# Designing a minibinder for the ACT domain protein SANA_31800

A glutamine in one of the target's β-strands met the binder in two ways, pairing with a strand through its backbone while also hydrogen bonding to side chains from a helix. The target was the UPF0735 ACT domain-containing protein SANA_31800 from Bacillota, possibly just one domain of it, and the binder was an 84-residue miniprotein. All structures and binding effects described here were computed, and none was measured.

Target sequence: MPNRYLVISKEILPEIYVKVVEADEMIRTGKARGISDAVKQVGISRSTYYKYHEHVYRLSEAKRGKKVTITFLLMHQVGLLSYVLDSIARQGGNVLTIHQDIPINEFANVSITFDMTNLRGELADFIDELKEVEGITRLELIALGY

Starting binder sequence: SIHFPLSLDFTPDGPGPKYALETPENNLKAIRVFLKIRKLIYDFAEKNKDNLTQEKLEKFGNKLVDIFKNSKTLDETFKELDKQ

Backbone model:
Amino acid sequence: MPNRYLVISKEILPEIYVKVVEADEMIRTGKARGISDAVKQVGISRSTYYKYHEHVYRLSEAKRGKKVTITFLLMHQVGLLSYVLDSIARQGGNVLTIHQDIPINEFANVSITFDMTNLRGELADFIDELKEVEGITRLELIALGY
Amino acid sequence: SIHFPLSLDFTPDGPGPKYALETPENNLKAIRVFLKIRKLIYDFAEKNKDNLTQEKLEKFGNKLVDIFKNSKTLDETFKELDKQ
């Protein structure tokens, strides 16, 4: 949880903030056709929604969405994939999926999705470190995130 | 040579072991099992690059299936794979 946030019970949270979270959920789940529809249904203004929607979240939303996918070309070399996976684990990443395509000319496309909720340090620094590994090329971050 | 896509999916809808996401230790153990299977597939492919038969493929696949059927933990699974 970022240091700039607090956790507050819905029982004592002013209703206006609860309504902002409800409107946002309706948009995400398709129960509302867009912001105008959502704010009308929950009984707030569009300006209220825009003012608060980036600042108030459900606790489950604060924990979800910290998923990162990296893709790269991996030279067919013993121990290289293991090194990448061990590096993710050492940084506190939790691997969710691994996909390696058929090697072509001793290189294979690899995609790894991991949960970075508990990642130690900055993701960008970790990615930059991986880009320096010999045998890994075209490393791309497709951080879709959440 | 025998090279085919490899994938692992620990999410609830994936075929990977469900407990791989329970703790960081289990996640790492599941990764090590994946890497061992990958090595076994590469070793099998190299050994049979000029003489692959359907019978050899089925025997190799059945051996892996039997290991997973007879192993209850990731540690046991890794040990059985390591014997190959």

In the starting model, the binder's first strand and the loop after it ran alongside target residues Leu96 to Pro103. Its first helix covered a neighboring hydrophobic surface made of target Leu81, Leu85, Val95 and Ile98. Each mutant was built from, and compared with, the template, meaning the best design up to that point.

## The helix and the loop beside target Asn94 to Ile98

Asn27Leu ranked far lower than the starting design. The binder's Asn27 had rested against target Asn94, hydrogen bonding to it and to the backbone of Val95, whereas the mutant could not be placed reliably. Leucine is similar in size but has no amide, so the loss probably reflected a need for polar partners here.

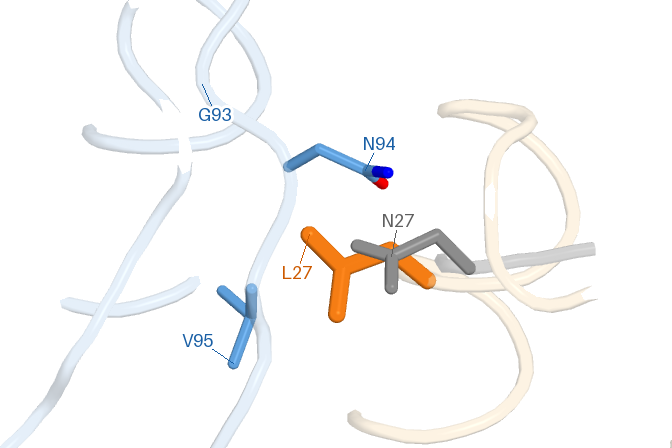
Asn27Leu overlaid on the earlier pose near target Gly93, Asn94 and Val95, with the old side chain in gray, the new one in orange and target residues in blue. These views use one predicted model apiece and draw its polar contacts as dashes; the description keeps to bonds found in a majority of the models.

Phe10Asn came out behind in the prediction. Phe10, just beyond the binder's strand, had made a backbone hydrogen bond with target Leu96, and the mutant had no dependable binding mode. Asparagine can offer the same backbone bond, which suggested that the ring had been helping to hold the loop in place.

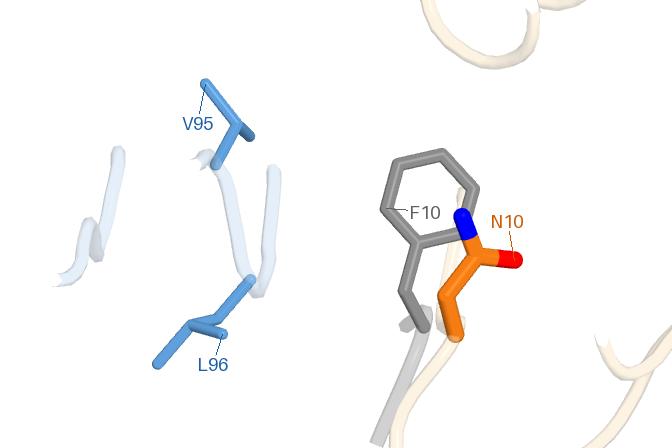
Phe10Asn overlaid on the earlier pose beside target Val95 and Leu96.

Phe10Ile was predicted to be harmful. Again the model gave no trustworthy arrangement in which to look for the bond to target Leu96. Isoleucine is hydrophobic, so that property alone seemed insufficient without phenylalanine's size or flat shape.

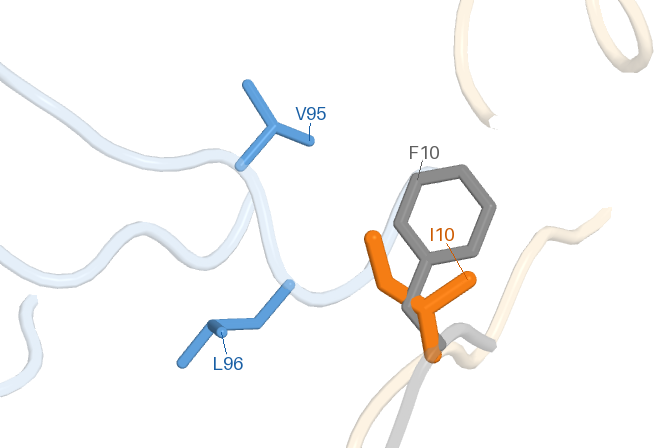
Phe10Ile with target Val95 and Leu96.

With Phe34His, predicted affinity decreased sharply. The binder's Phe34 had lain against target Ile98, and the mutant's position on the target was uncertain. Histidine's smaller, more polar ring was probably a poor match for that aliphatic surface.

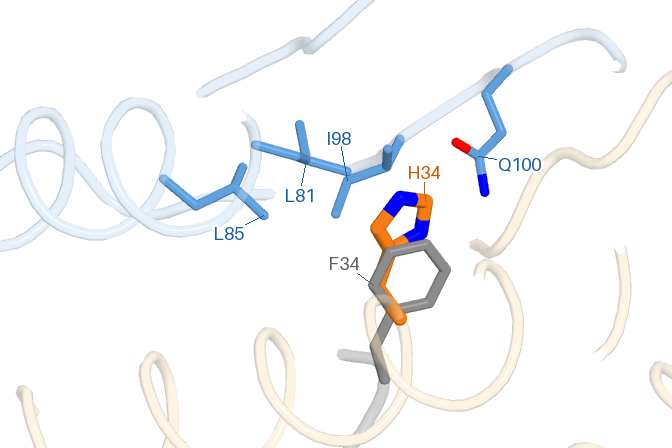
Phe34His among target Leu81, Leu85, Ile98 and Gln100.

Phe10Val ranked lower than the template. The placement that had supported the backbone bond to target Leu96 was no longer predicted with confidence. Like asparagine and isoleucine, valine presumably filled too little of the space the ring had occupied.

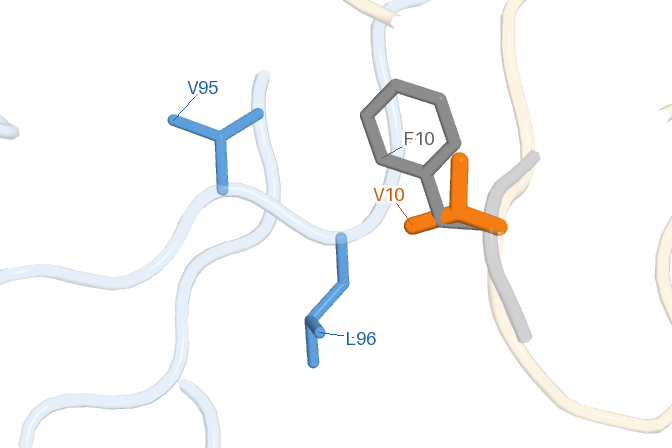
Phe10Val next to target Val95 and Leu96.

## The strand near target Asp101 and Ile102

Pro5Ser came out far ahead in the prediction and became the template. The binder's Pro5 had touched target Ile102, while serine hydrogen bonded to Asp101. Binder Phe4 gained a backbone hydrogen bond with Ile102, Leu6 settled against the same residue, and Phe10 reached Val95, although His3 lost contact with Pro103. Proline constrains the backbone and often interrupts strands, so its removal probably let the pairing extend while the new hydroxyl suited the target's carboxylate.

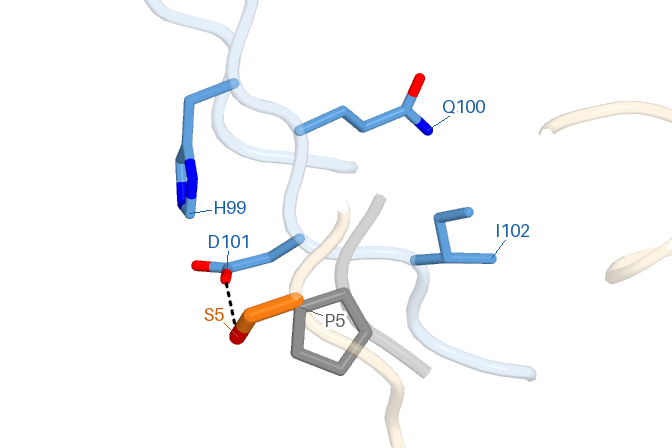
Pro5Ser alongside target His99, Gln100, Asp101 and Ile102.

Ile41Glu weakened the modelled interaction. Ile41, on the binder's helix, had leaned on target Ile102, but glutamate found no lasting partner. Binder Ile2 and Phe4 picked up contacts around Ile102 and Ile104, while the Ser5 bond to Asp101, the Leu6 contact with Ile102 and the Tyr42 bond to Gln100 disappeared. A charge beside this hydrophobic patch appeared to unsettle its neighbors.

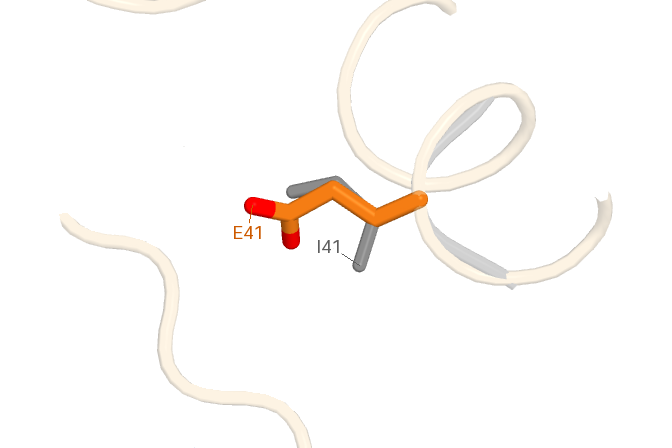
Ile41Glu with the old binder overlaid on the new pose, where no target residue is near enough to draw.

## Side chains around target Ile98 and Gln100

Phe10Val, now made on the Pro5Ser template, was predicted to be very harmful. Here the binder's Phe10 had spanned target Val95, Leu96 and Ile98, whereas valine touched only Leu96 and kept the backbone bond to it. Binder Leu21 also let go of Leu96, and among other shifts Leu8 moved against Ile98. That evidently did not compensate, supporting the inference that position 10 needed the ring's reach.

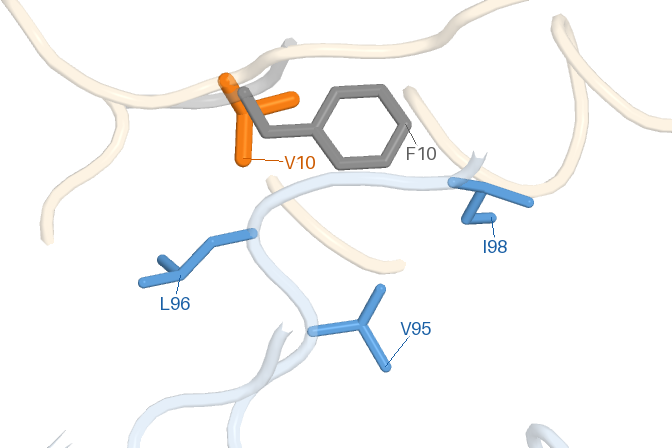
Phe10Val with target Val95, Leu96 and Ile98.

Arg38His fell far behind in the prediction. The binder's Arg38 had lain along target Leu81 and Gln100 and hydrogen bonded to the latter. Histidine kept that bond and the Leu81 contact and touched Ile102, but binder Phe10 lost its packing against Val95, Leu96 and Ile98. The shorter side chain may have changed how the binder sat, so a bond to Gln100 did not seem enough by itself.

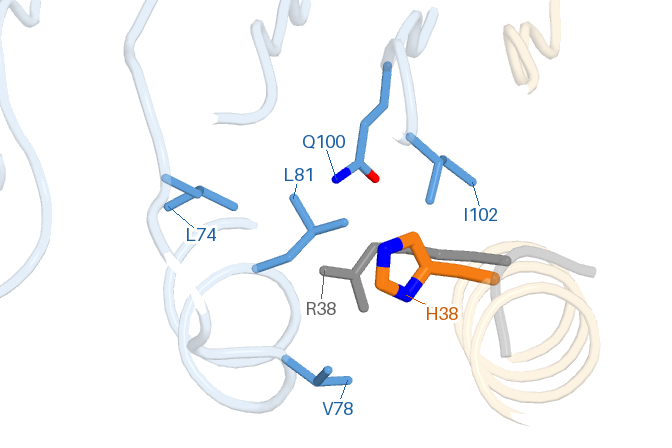
Arg38His amid target Leu74, Val78, Leu81, Gln100 and Ile102.

## The binder's N-terminus beside target Ile102

Ile2Ser greatly reduced predicted affinity. The binder's Ile2 had only grazed target Ile102, Pro103 and Ile104, and serine formed a hydrogen bond to the Ile102 backbone. Binder Ser7 traded packing against His99 for a hydrogen bond, and Phe10 lost Val95 and Ile98. Loose hydrophobic cover may have been worth more than the new bond, but the local contacts did not explain so large a drop.

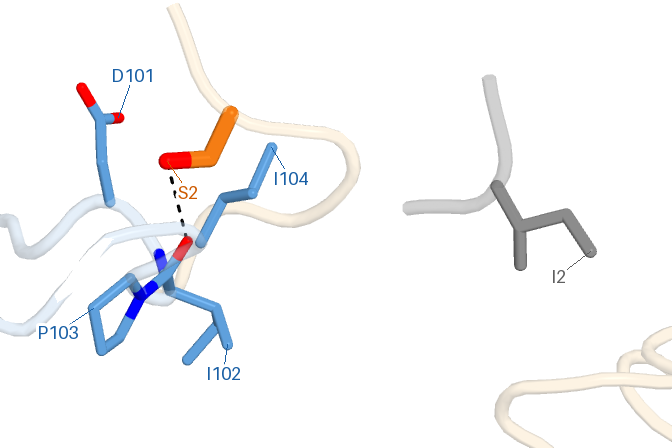
Ile2Ser with the old binder overlaid on the new pose, near target Asp101, Ile102, Pro103 and Ile104.

Phe4Leu ranked far below the template. Leucine preserved the binder's backbone bond to target Ile102 and added a side-chain contact there. However, binder Ser5 lost its bond to Asp101 and Leu6 came away from Ile102. The ring may have been positioning the start of the strand, so the added contact came at the expense of neighboring ones.

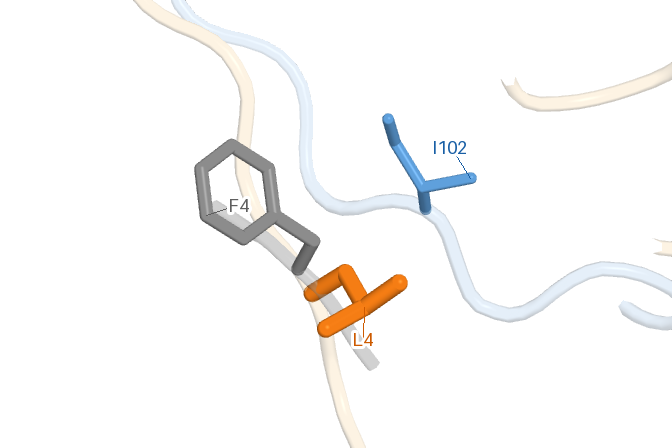
Phe4Leu beside target Ile102.

## Where the helix and strand meet the target's face

Ile31Val made the modelled interaction much weaker. Both side chains at this binder position touched target Leu85 and Val95, and the only contact lost was between binder Phe10 and Ile98. Removing a single carbon may have loosened a tightly fitted hydrophobic cluster, though the contacts accounted for little of the effect.

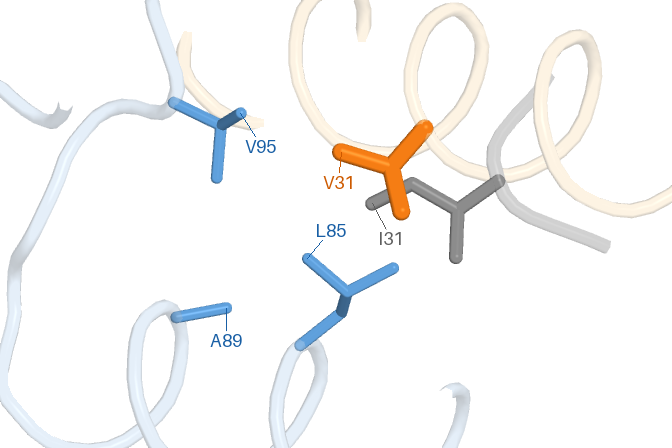
Ile31Val near target Leu85, Ala89 and Val95.

For Leu6Asp, the prediction was a steep loss of affinity. The binder's Leu6 had paired through its backbone with target Gln100 and pressed against Ile102, but the mutant lacked a credible docked structure. Aspartate is a poor strand former and would bring a charge to a nonpolar contact, and either could have been responsible.

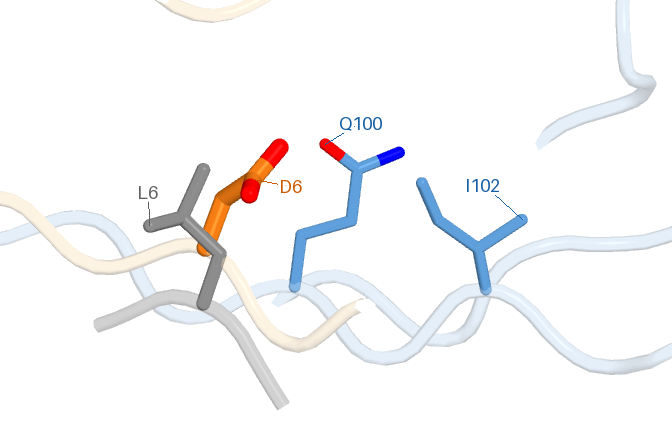
Leu6Asp with target Gln100 and Ile102.

Thr11Pro ranked much lower. The binder's Thr11 had touched target Leu96, and with proline the complex could not be modelled confidently. Proline restricts both its own backbone and that of the preceding residue, so it may have distorted the loop where binder Phe10 bonded to Leu96.

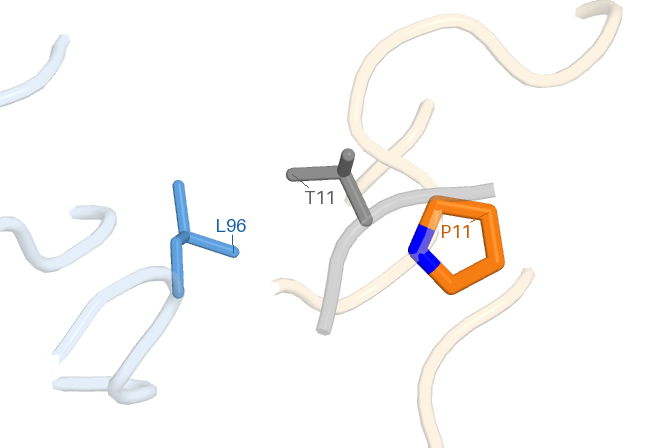
Thr11Pro next to target Leu96.

Arg38Ala was predicted to be severely harmful. Alanine at this binder position could supply neither arginine's long surface against target Leu81 and Gln100 nor its hydrogen bond to Gln100, and no convincing placement emerged. Together with the histidine result, this suggested that length mattered as well as a polar tip.

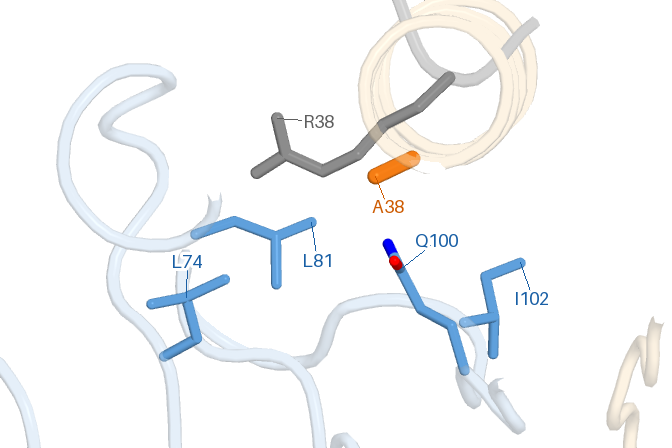
Arg38Ala among target Leu74, Leu81, Gln100 and Ile102.

## The long loop and the surface around target Leu96 and Ile98

Tyr19Thr increased predicted affinity and was carried forward, making the template Pro5Ser/Tyr19Thr. Neither side chain at this position in the binder's loop held a steady contact with the target, and no contacts changed elsewhere. The interface therefore offered no explanation, although threonine may have suited the loop's own conformation.

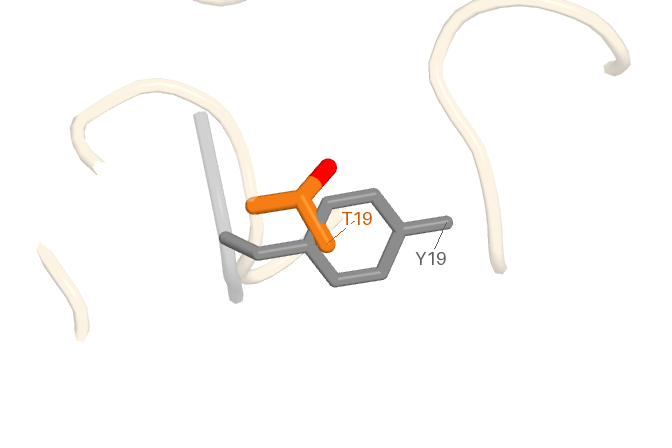
Tyr19Thr with the old binder overlaid on the new pose, where no target residue is near enough to draw.

Phe34His, repeated on this template, came out behind in the prediction. The binder's Phe34 had bridged target Leu81 and Ile98, while histidine reached only Ile98. Binder Tyr42 lost its bond to Gln100, and Ala45 and Leu57 gained contacts with Ile104. The penalty was smaller than on the starting design, but both results pointed to a preference for the larger, nonpolar ring.

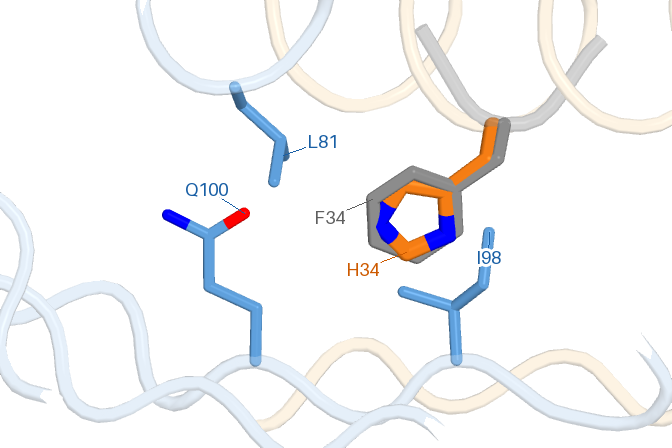
Phe34His with target Leu81, Ile98 and Gln100.

With Leu8Tyr, the modelled interaction became far weaker. The binder's backbone bond to target Ile98 survived, but on the helix Leu28 lost contact with target Ala89, and Arg32 lost its salt bridge to Asp86. The bulkier side chain may have pushed the helix away from its seat, even with the strand still paired.

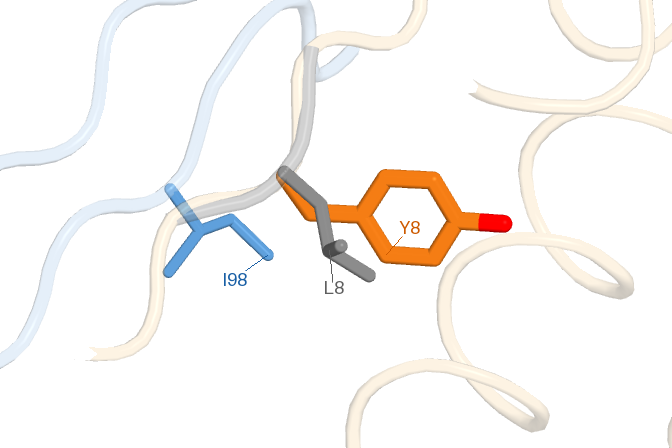
Leu8Tyr beside target Ile98.

Leu21Asp caused a large decrease in predicted affinity. The binder's Leu21 had covered target Asn94 and Leu96, and aspartate stayed in contact with neither. Binder Phe10 lost Val95 and Ile98, and Thr11 lost Leu96, despite new contacts from Leu8 to Ile98 and from Pro15 to target Tyr5. A carboxylate next to Leu96 probably disrupted the loop's hydrophobic grip.

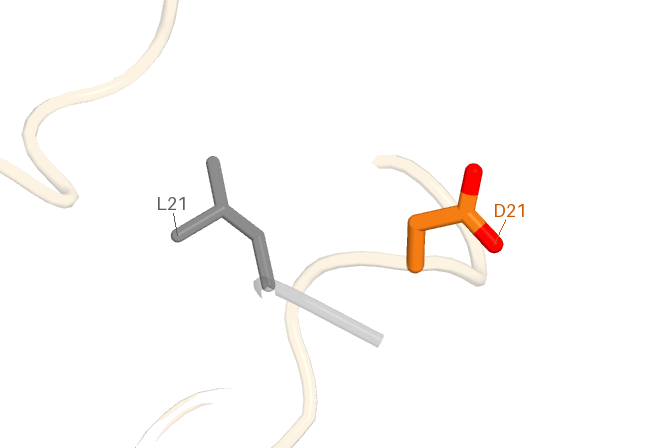
Leu21Asp with the old binder overlaid on the new pose, where no target residue is near enough to draw.

## The complete interface

The best design overall was Pro5Ser/Tyr19Thr. It ranked far higher than the starting binder, and its interface was predicted with confidence.

Final binder sequence: SIHFSLSLDFTPDGPGPKTALETPENNLKAIRVFLKIRKLIYDFAEKNKDNLTQEKLEKFGNKLVDIFKNSKTLDETFKELDKQ

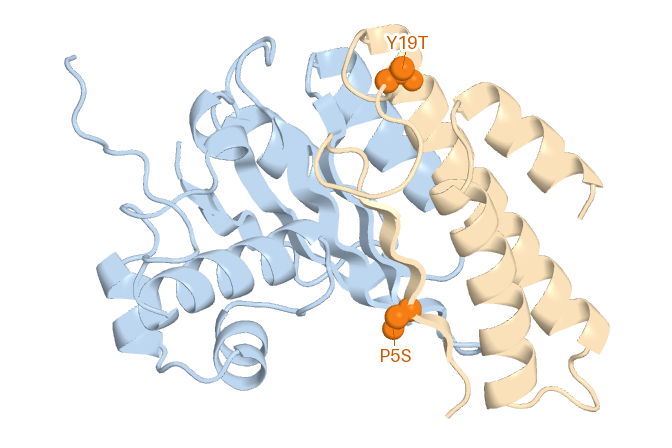
The whole final complex, with the target in pale blue, the binder in pale orange and the side chains changed by Pro5Ser/Tyr19Thr as orange spheres.

The predictions favored an extended backbone pairing, with binder residues 4, 6, 8 and 10 bonded to target Ile102, Gln100, Ile98 and Leu96, respectively. Serine at binder position 5 suited that pairing and reached target Asp101, while proline was disfavored at both 5 and 11. Away from the target, threonine was preferred to tyrosine at binder position 19.

They also favored closely fitted hydrophobic side chains. These were binder Phe10 across target Val95, Leu96 and Ile98, Phe34 between Leu81 and Ile98, Ile31 against Leu85 and Val95, Leu21 over Leu96, and Leu6 and Ile41 around Ile102. Binder Ile2, Phe4 and Leu8 were preferred to their replacements even though they showed little direct packing at the time.

Among polar residues, the models called for binder Asn27 opposite target Asn94 and the Val95 backbone, and for the long Arg38 reaching Gln100. The binder's Arg32 salt bridge to Asp86, Tyr42 bond to Gln100 and Leu35 packing against the target helix persisted in the final model but were never tested by substitution. The changes to avoid, by these predictions, were acidic residues at binder positions 6, 21 and 41, smaller side chains at 10, 31, 34 and 38, leucine at 27, and tyrosine's added bulk at 8.